# Nanobody substitutions against a Streptomyces anti-sigma factor antagonist

The surface this nanobody covers on its target, a Streptomyces anti-sigma factor antagonist, spans two helical segments and the neighbouring strands and loops. It offers a mix of hydrophobic side chains, exposed backbone and charged groups. All structures and binding effects described here are computed, and none has been measured.

Target sequence: MTGNRPDPEGHTELDVRTGRPTPDSRLITVSGELDRGTRDRFDRVARAVLAERPATVLVELSGTGFIDSSGLTSLINAYRTALQTGVRLALVAPSEPVARILALTGIDQVIDSYPTSGAALHA

Starting nanobody: EVQLVESGGGLVQPGRSLTLSCAASGFTSRITGMGWYRQAPGKQRELVAAIKRVFIDYADSVKGRFTISRDNAKNSIYLQMNSLRPEDTALYYCAARSAYNPGKLYWGQGTQVTVSS

Structure prediction before any mutation:
Amino acid sequence: MTGNRPDPEGHTELDVRTGRPTPDSRLITVSGELDRGTRDRFDRVARAVLAERPATVLVELSGTGFIDSSGLTSLINAYRTALQTGVRLALVAPSEPVARILALTGIDQVIDSYPTSGAALHA
Amino acid sequence: EVQLVESGGGLVQPGRSLTLSCAASGFTSRITGMGWYRQAPGKQRELVAAIKRVFIDYADSVKGRFTISRDNAKNSIYLQMNSLRPEDTALYYCAARSAYNPGKLYWGQGTQVTVSS
């Protein structure tokens, strides 16, 4: 009888990568599940990127298959930090399950979302 | 393409109230959000209050004392500032974003608020 096993959802590692699609913007690409157990990695990266005060930060969510209430709080906190510093923050390509949660919670009324990074930068 | 004009600043005593106004003109049809920022001498510009659709946010230092409101028919926002303190002394800027150029933050020229005895 095994008493403890890894979380079967496989979310102990969230991949968060950064890029610079234009000189005045940063891209944060988030892959995996964004939840209570993984949000600290996202929060740390977002804080560092937002501290640079670029004109625009894009959070690319096409590889994010799940988000819980803690993950949603992380997105809202990043948005509020962006507001405090005059940075534009937008979402790119949320997966269908994530887009549904954003709509159900009303966060899609707060944080703009675009189908591609190009659309977000050239909207 | 969007112009912002602030008004209503002035010299007031601590504890008193003041209302700032900001009117937007030009290509206003796609303004997606507006807000107030302030800058004290020697300090970085900081958010005071922002309004986007139904979302409103305030700097912690002004919560409960300041209220942002919007009149969509006039493309204007207002900042009601109650219980003013000397640390509220700053140049107050109106800011806006437009869906036509979402990376650009449009700024007014600022209105001075001075709170002193």

Numbering runs sequentially along each chain, with no antibody scheme. Each mutant is built on and compared with the reference, the best design so far, which is initially the starting nanobody.

## P102D

Binder Pro102, in CDR3, rests against target Arg88 and Ala123. With aspartate there, predicted affinity decreases sharply, and no reliable binding mode emerges. Despite the nearby arginine, the likely problem is the cost of stripping water from a charge at a packing position.

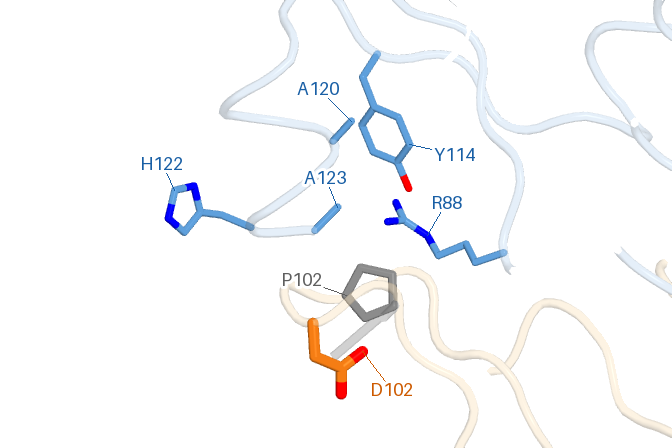
P102D, with the old side chain gray, the new one orange, and target residues including Arg88, Tyr114 and Ala123 blue. The close-ups each come from a single predicted structure, whose polar contacts are dashed; the text follows the consensus of the predictions, so the two can differ.

## Y100H

Tyr100 in CDR3 only grazes target Ala123. Histidine increases predicted affinity, so this mutant becomes the reference. His100 makes the same marginal contact, which leaves the gain unexplained.

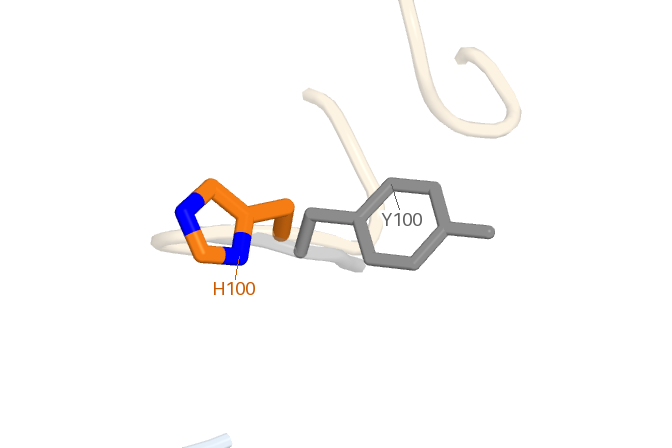
Y100H, with no target residue near enough to draw.

## P102W

Tryptophan replaces binder Pro102, which lies against target Arg88 and Ala123. The predicted effect is strongly negative. The complex cannot be modelled confidently, plausibly because an indole is too large for the space proline occupies.

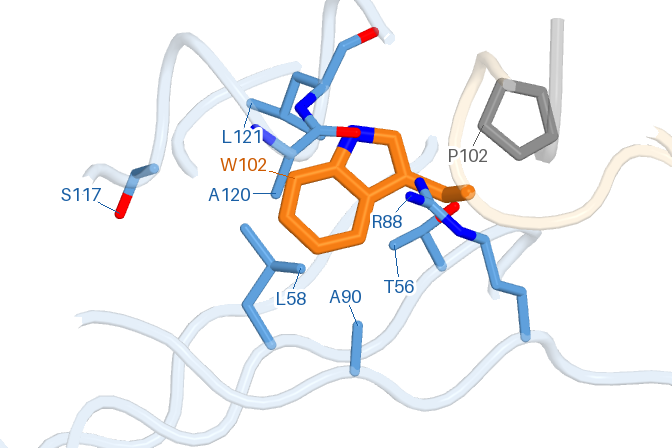
P102W laid onto the reference pose, near target Thr56, Leu58, Arg88 and Leu121.

## R53K/P102D

Binder Arg53, in CDR2, forms a salt bridge with target Asp112, while binder Pro102 contacts target Arg88 and Ala123. Predicted affinity falls steeply, leaving no dependable pose. P102D is damaging alone in the starting design and could account for this, so little can be said about the lysine.

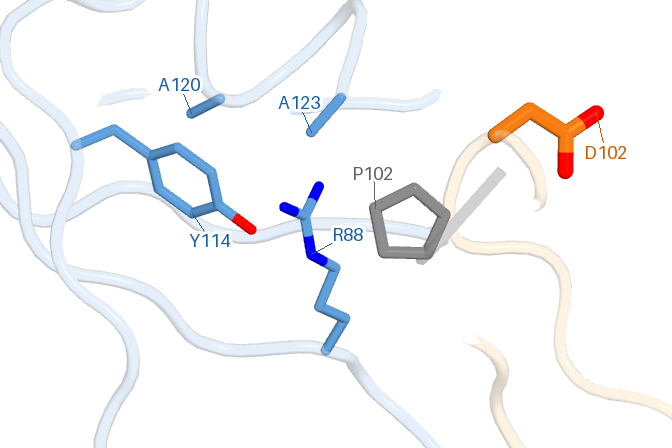
P102D from this pair, laid onto the reference pose beside target Arg88, Tyr114 and Ala123.

## D57N

Asp57 in CDR2 packs against target Arg80 and pairs with its charge. Asparagine leaves predicted affinity essentially unchanged and is not carried forward. Asn57 loses the salt bridge but touches both Arg80 and Leu83 of the target, and binder Lys63 no longer sits near the like-charged Arg80. These changes may offset one another.

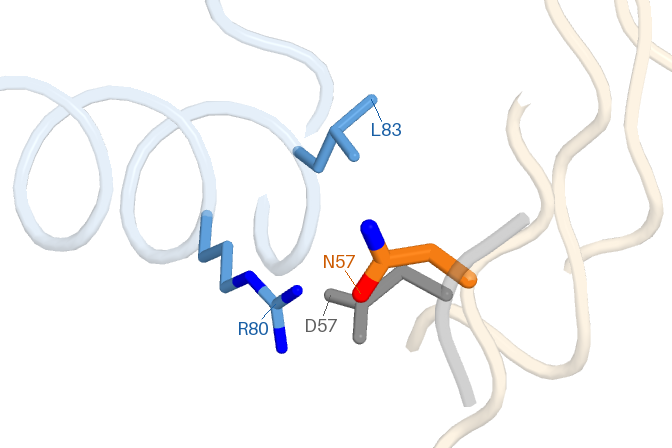
D57N beside target Arg80 and Leu83.

## R97K/N101L

In CDR3, Arg97 hydrogen-bonds to the backbone of target Gly86 and lies against target Arg88, while Asn101 brushes target Ala123. The pair has a large negative predicted effect, with no well-defined complex. Lysine keeps the charge but may lack the reach and flat guanidinium group these contacts use, although the leucine could also be responsible.

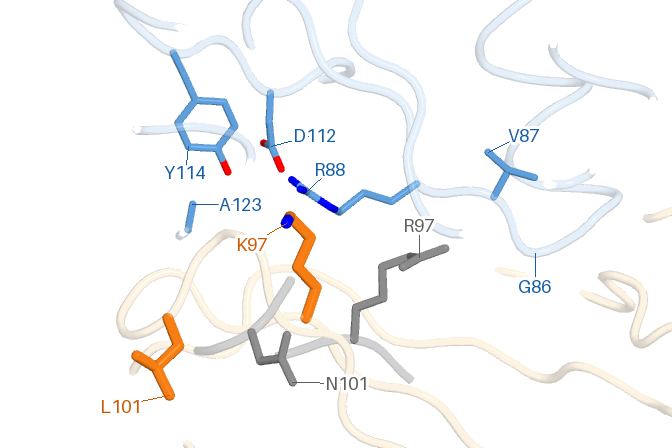
R97K/N101L with target Gly86, Arg88, Asp112 and Ala123.

## R30S/H100R

Arg30 in CDR1 has no consistent target contact, and binder His100 just reaches target Ala123. Predicted affinity increases, and both substitutions enter the reference. Ser30 still lacks a steady partner and Arg100 remains peripheral, so the contacts reveal neither the cause nor which substitution matters.

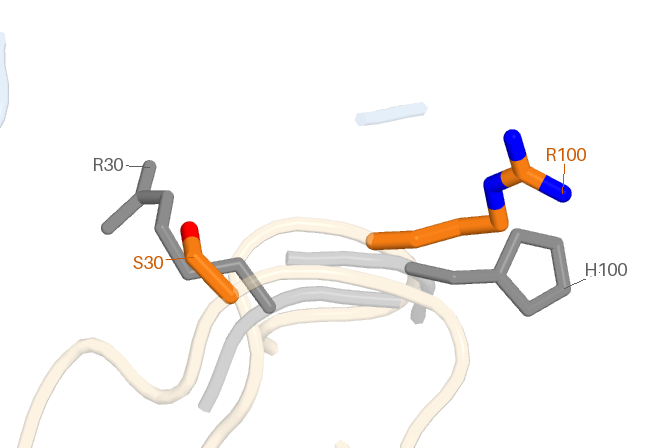
R30S/H100R, with no target residue close enough to appear.

## A50G

The methyl group of Ala50, in CDR2, sits against target Leu83. Removing it greatly decreases predicted affinity. Gly50 makes no lasting contact, and binder Lys52 loses its hydrogen bond to the backbone of target Val110. Glycine probably leaves a gap at Leu83 and may loosen the adjoining stretch of CDR2.

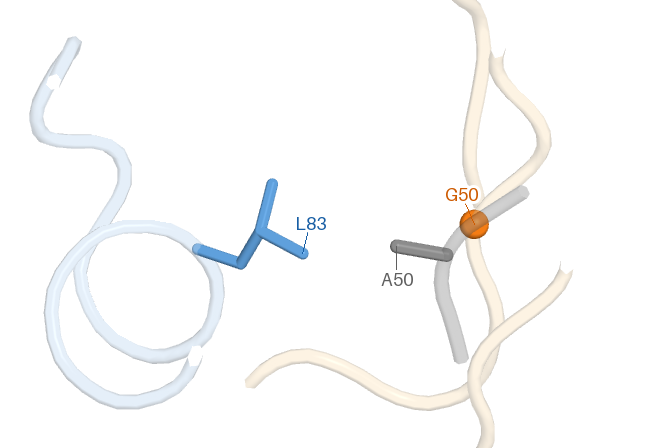
A50G next to target Leu83.

## Y58F/R97H

Tyr58 in CDR2 skims target Arg80, and binder Arg97 engages the target's Gly86 backbone and Arg88. Predicted affinity drops heavily, and the nanobody has no convincing placement. Histidine may be too short to replace arginine's hydrogen bond. That would fit R97K/N101L, though neither mutant isolates position 97.

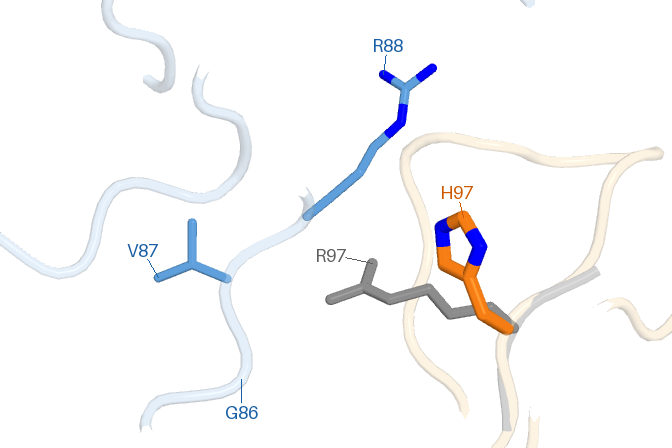
R97H laid onto the reference pose, with target Gly86, Val87 and Arg88.

## K52R/R53L

Binder Lys52 and Arg53 both form salt bridges with target Asp112. The lysine also hydrogen-bonds to the backbone of target Val110, while the arginine packs against target Gln109 and bonds to its backbone. The predicted effect is severely negative, and new contacts cannot be assigned. Leucine cannot supply arginine's polar interactions, and a bulkier group at 52 may fit poorly, so either could contribute.

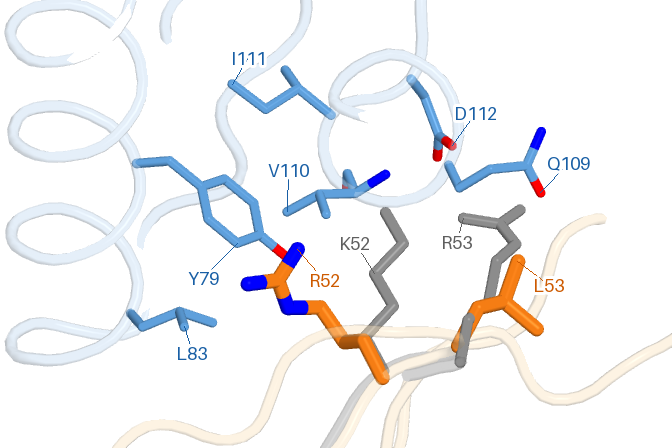
K52R/R53L laid onto the reference pose, near target Gln109, Val110 and Asp112.

## N101R/G103A

In this reference, binder Asn101 shares a backbone-to-backbone hydrogen bond with target Ala123, and binder Gly103 lightly touches target Ala55, Thr56 and Arg88. A large decrease in predicted affinity follows, without a trustworthy pose. The new arginine might be repelled by target Arg88, or the pair might reshape CDR3.

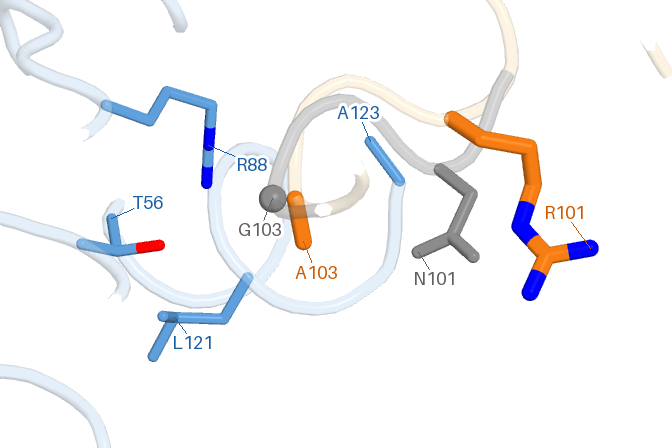
N101R/G103A with target Thr56, Arg88, Leu121 and Ala123.

## G33L

Gly33 in CDR1 has no steady partner on the target. Leucine has a positive predicted effect and joins the reference. Leu33 packs against target Leu83, and binder Leu47 gains a backbone-to-backbone hydrogen bond with target Gln84. The likely benefit is fuller burial of Leu83, a hydrophobic side chain that binder Leu47 and Ala50 already touch.

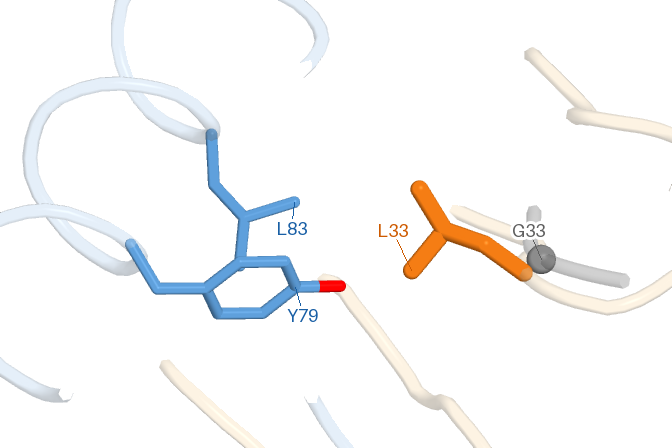
G33L beside target Tyr79 and Leu83.

## D57H

Histidine replaces binder Asp57, the salt-bridge partner of target Arg80. Predicted affinity decreases. His57 contacts target Arg80 and Leu83 without the charge pairing. Asparagine gives up the same bridge at no clear cost in an earlier reference, so the ring's size or shape may be the added problem.

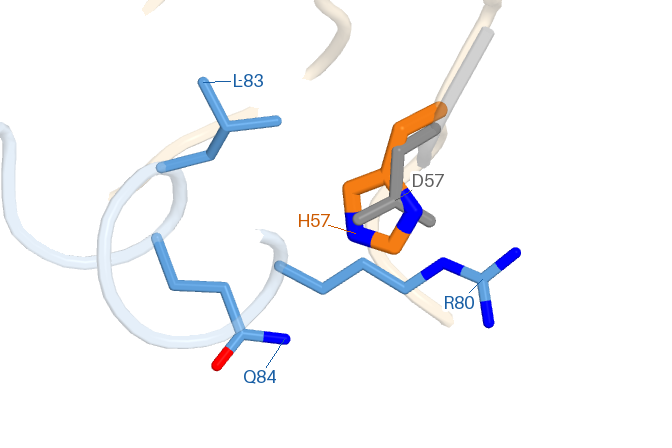
D57H with target Arg80, Leu83 and Gln84.

## P102A

Binder Pro102, still against target Arg88 and Ala123, becomes alanine. The predicted effect is neutral, and the reference keeps proline. Ala102 retains both contacts and adds a backbone hydrogen bond to Ala123, which proline's nitrogen cannot donate. Meanwhile, binder Gln44 and Leu47 lose their hydrogen bonds to target Arg53 and Gln84, respectively. Together with aspartate and tryptophan, this suggests that the site needs something compact and uncharged.

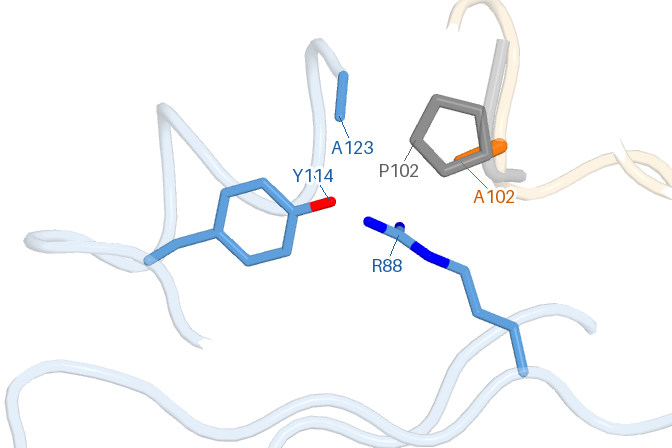
P102A with target Arg88, Tyr114 and Ala123.

## A50L/N101F

Binder Ala50 contacts target Leu83, and binder Asn101 now only grazes target Ala123. Enlarging both decreases predicted affinity drastically, and no credible complex results. Leucine may overcrowd the space around Leu83, but the phenylalanine's contribution cannot be separated.

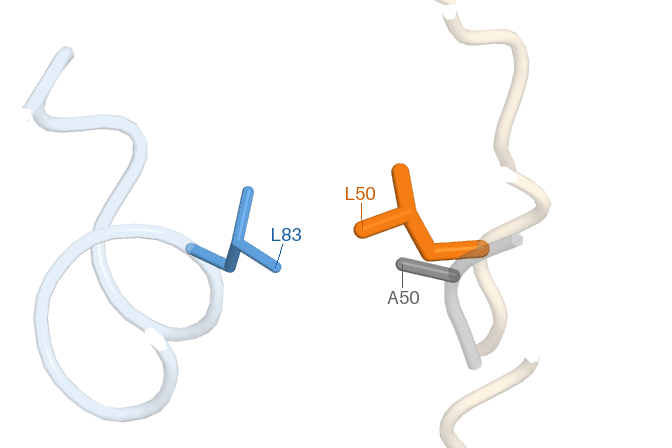
A50L from this pair, beside target Leu83.

## D57H/G103A

Binder Asp57 pairs with target Arg80, while binder Gly103 lies at the edge of target Thr56 and Arg88. The predicted effect is negative. His57 again meets target Arg80 and Leu83 without a salt bridge, and Ala103 only brushes target Ala55, Thr56 and Arg88. The outcome resembles D57H alone, suggesting that the alanine changes little.

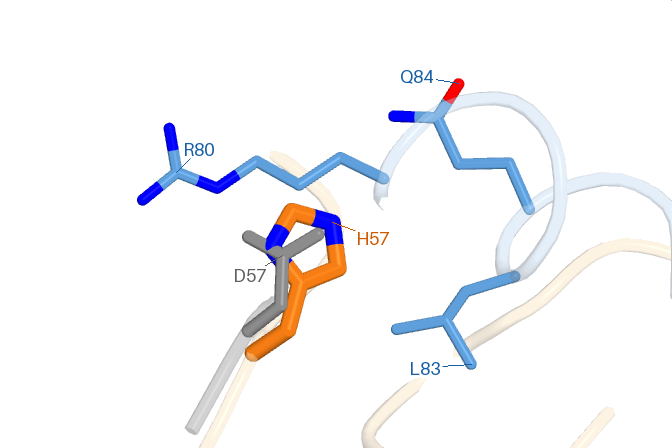
D57H from this pair, with target Arg80, Leu83 and Gln84.

## G103D

Aspartate replaces binder Gly103, which has only glancing contact with target Thr56 and Arg88. Predicted affinity goes down. Yet Asp103 hydrogen-bonds to Thr56 and forms a salt bridge with Arg88, and binder Arg53 gains one with target Asp112. The backbone bond between binder Leu47 and target Gln84 is lost. That loss, desolvation or loop strain may outweigh the additions, but the contacts alone do not settle it.

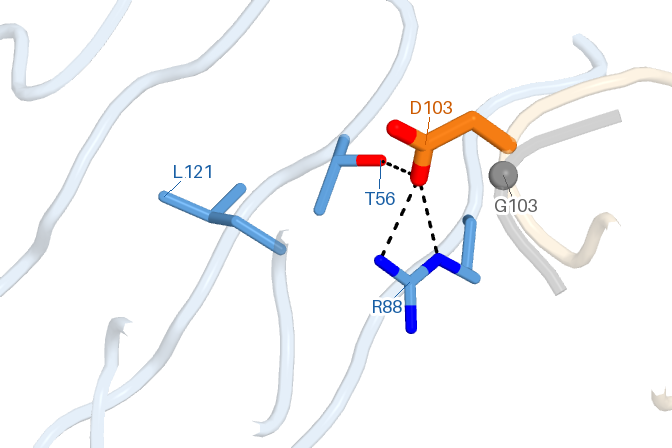
G103D with target Thr56, Arg88 and Leu121.

## R30S/G33L/Y100R

The best design overall carries R30S, G33L and Y100R, the last reached by way of histidine. Its predicted affinity is much higher than that of the starting nanobody, and its interface is modelled with moderate confidence.

Final nanobody: EVQLVESGGGLVQPGRSLTLSCAASGFTSSITLMGWYRQAPGKQRELVAAIKRVFIDYADSVKGRFTISRDNAKNSIYLQMNSLRPEDTALYYCAARSARNPGKLYWGQGTQVTVSS

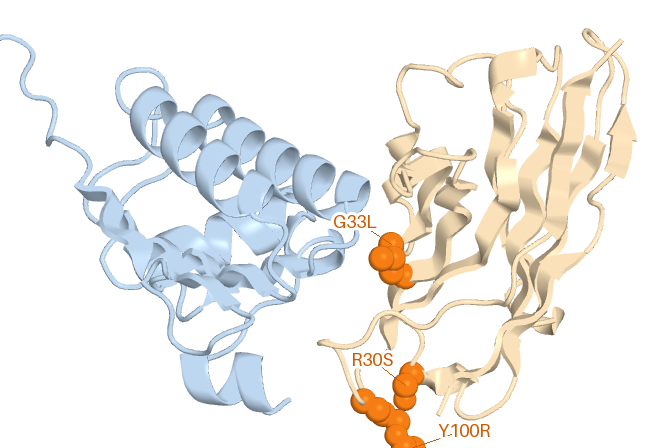
The final complex, with the target pale blue, the binder pale orange and the R30S/G33L/Y100R side chains as orange spheres.

## What this target wants from a binder

The predictions favor a hydrophobic enclosure for target Leu83, formed by binder Leu33, Leu47 and the small Ala50. Nearby, binder Phe55 covers target Tyr79 and Val110, binder Tyr37 bonds to the backbone of target Leu83, and binder Leu105 meets target Gly86, though these three are never varied.

Around that core, they favor keeping binder Lys52 and Arg53 against target Gln109, Val110 and Asp112, and binder Arg97 against target Gly86 and Arg88. The evidence for these long, basic side chains comes only from double mutants. Binder position 57 accepts aspartate or asparagine, and position 102 accepts proline or alanine. Binder Ser30 and Arg100 are favored as a pair, for unclear reasons.

On the binder, the predictions disfavor glycine at 50, histidine at 57, aspartate or tryptophan at 102, and aspartate at 103, despite its extra polar contacts. Larger residues at 50 and 101 are also suspect, although each appears only alongside another substitution.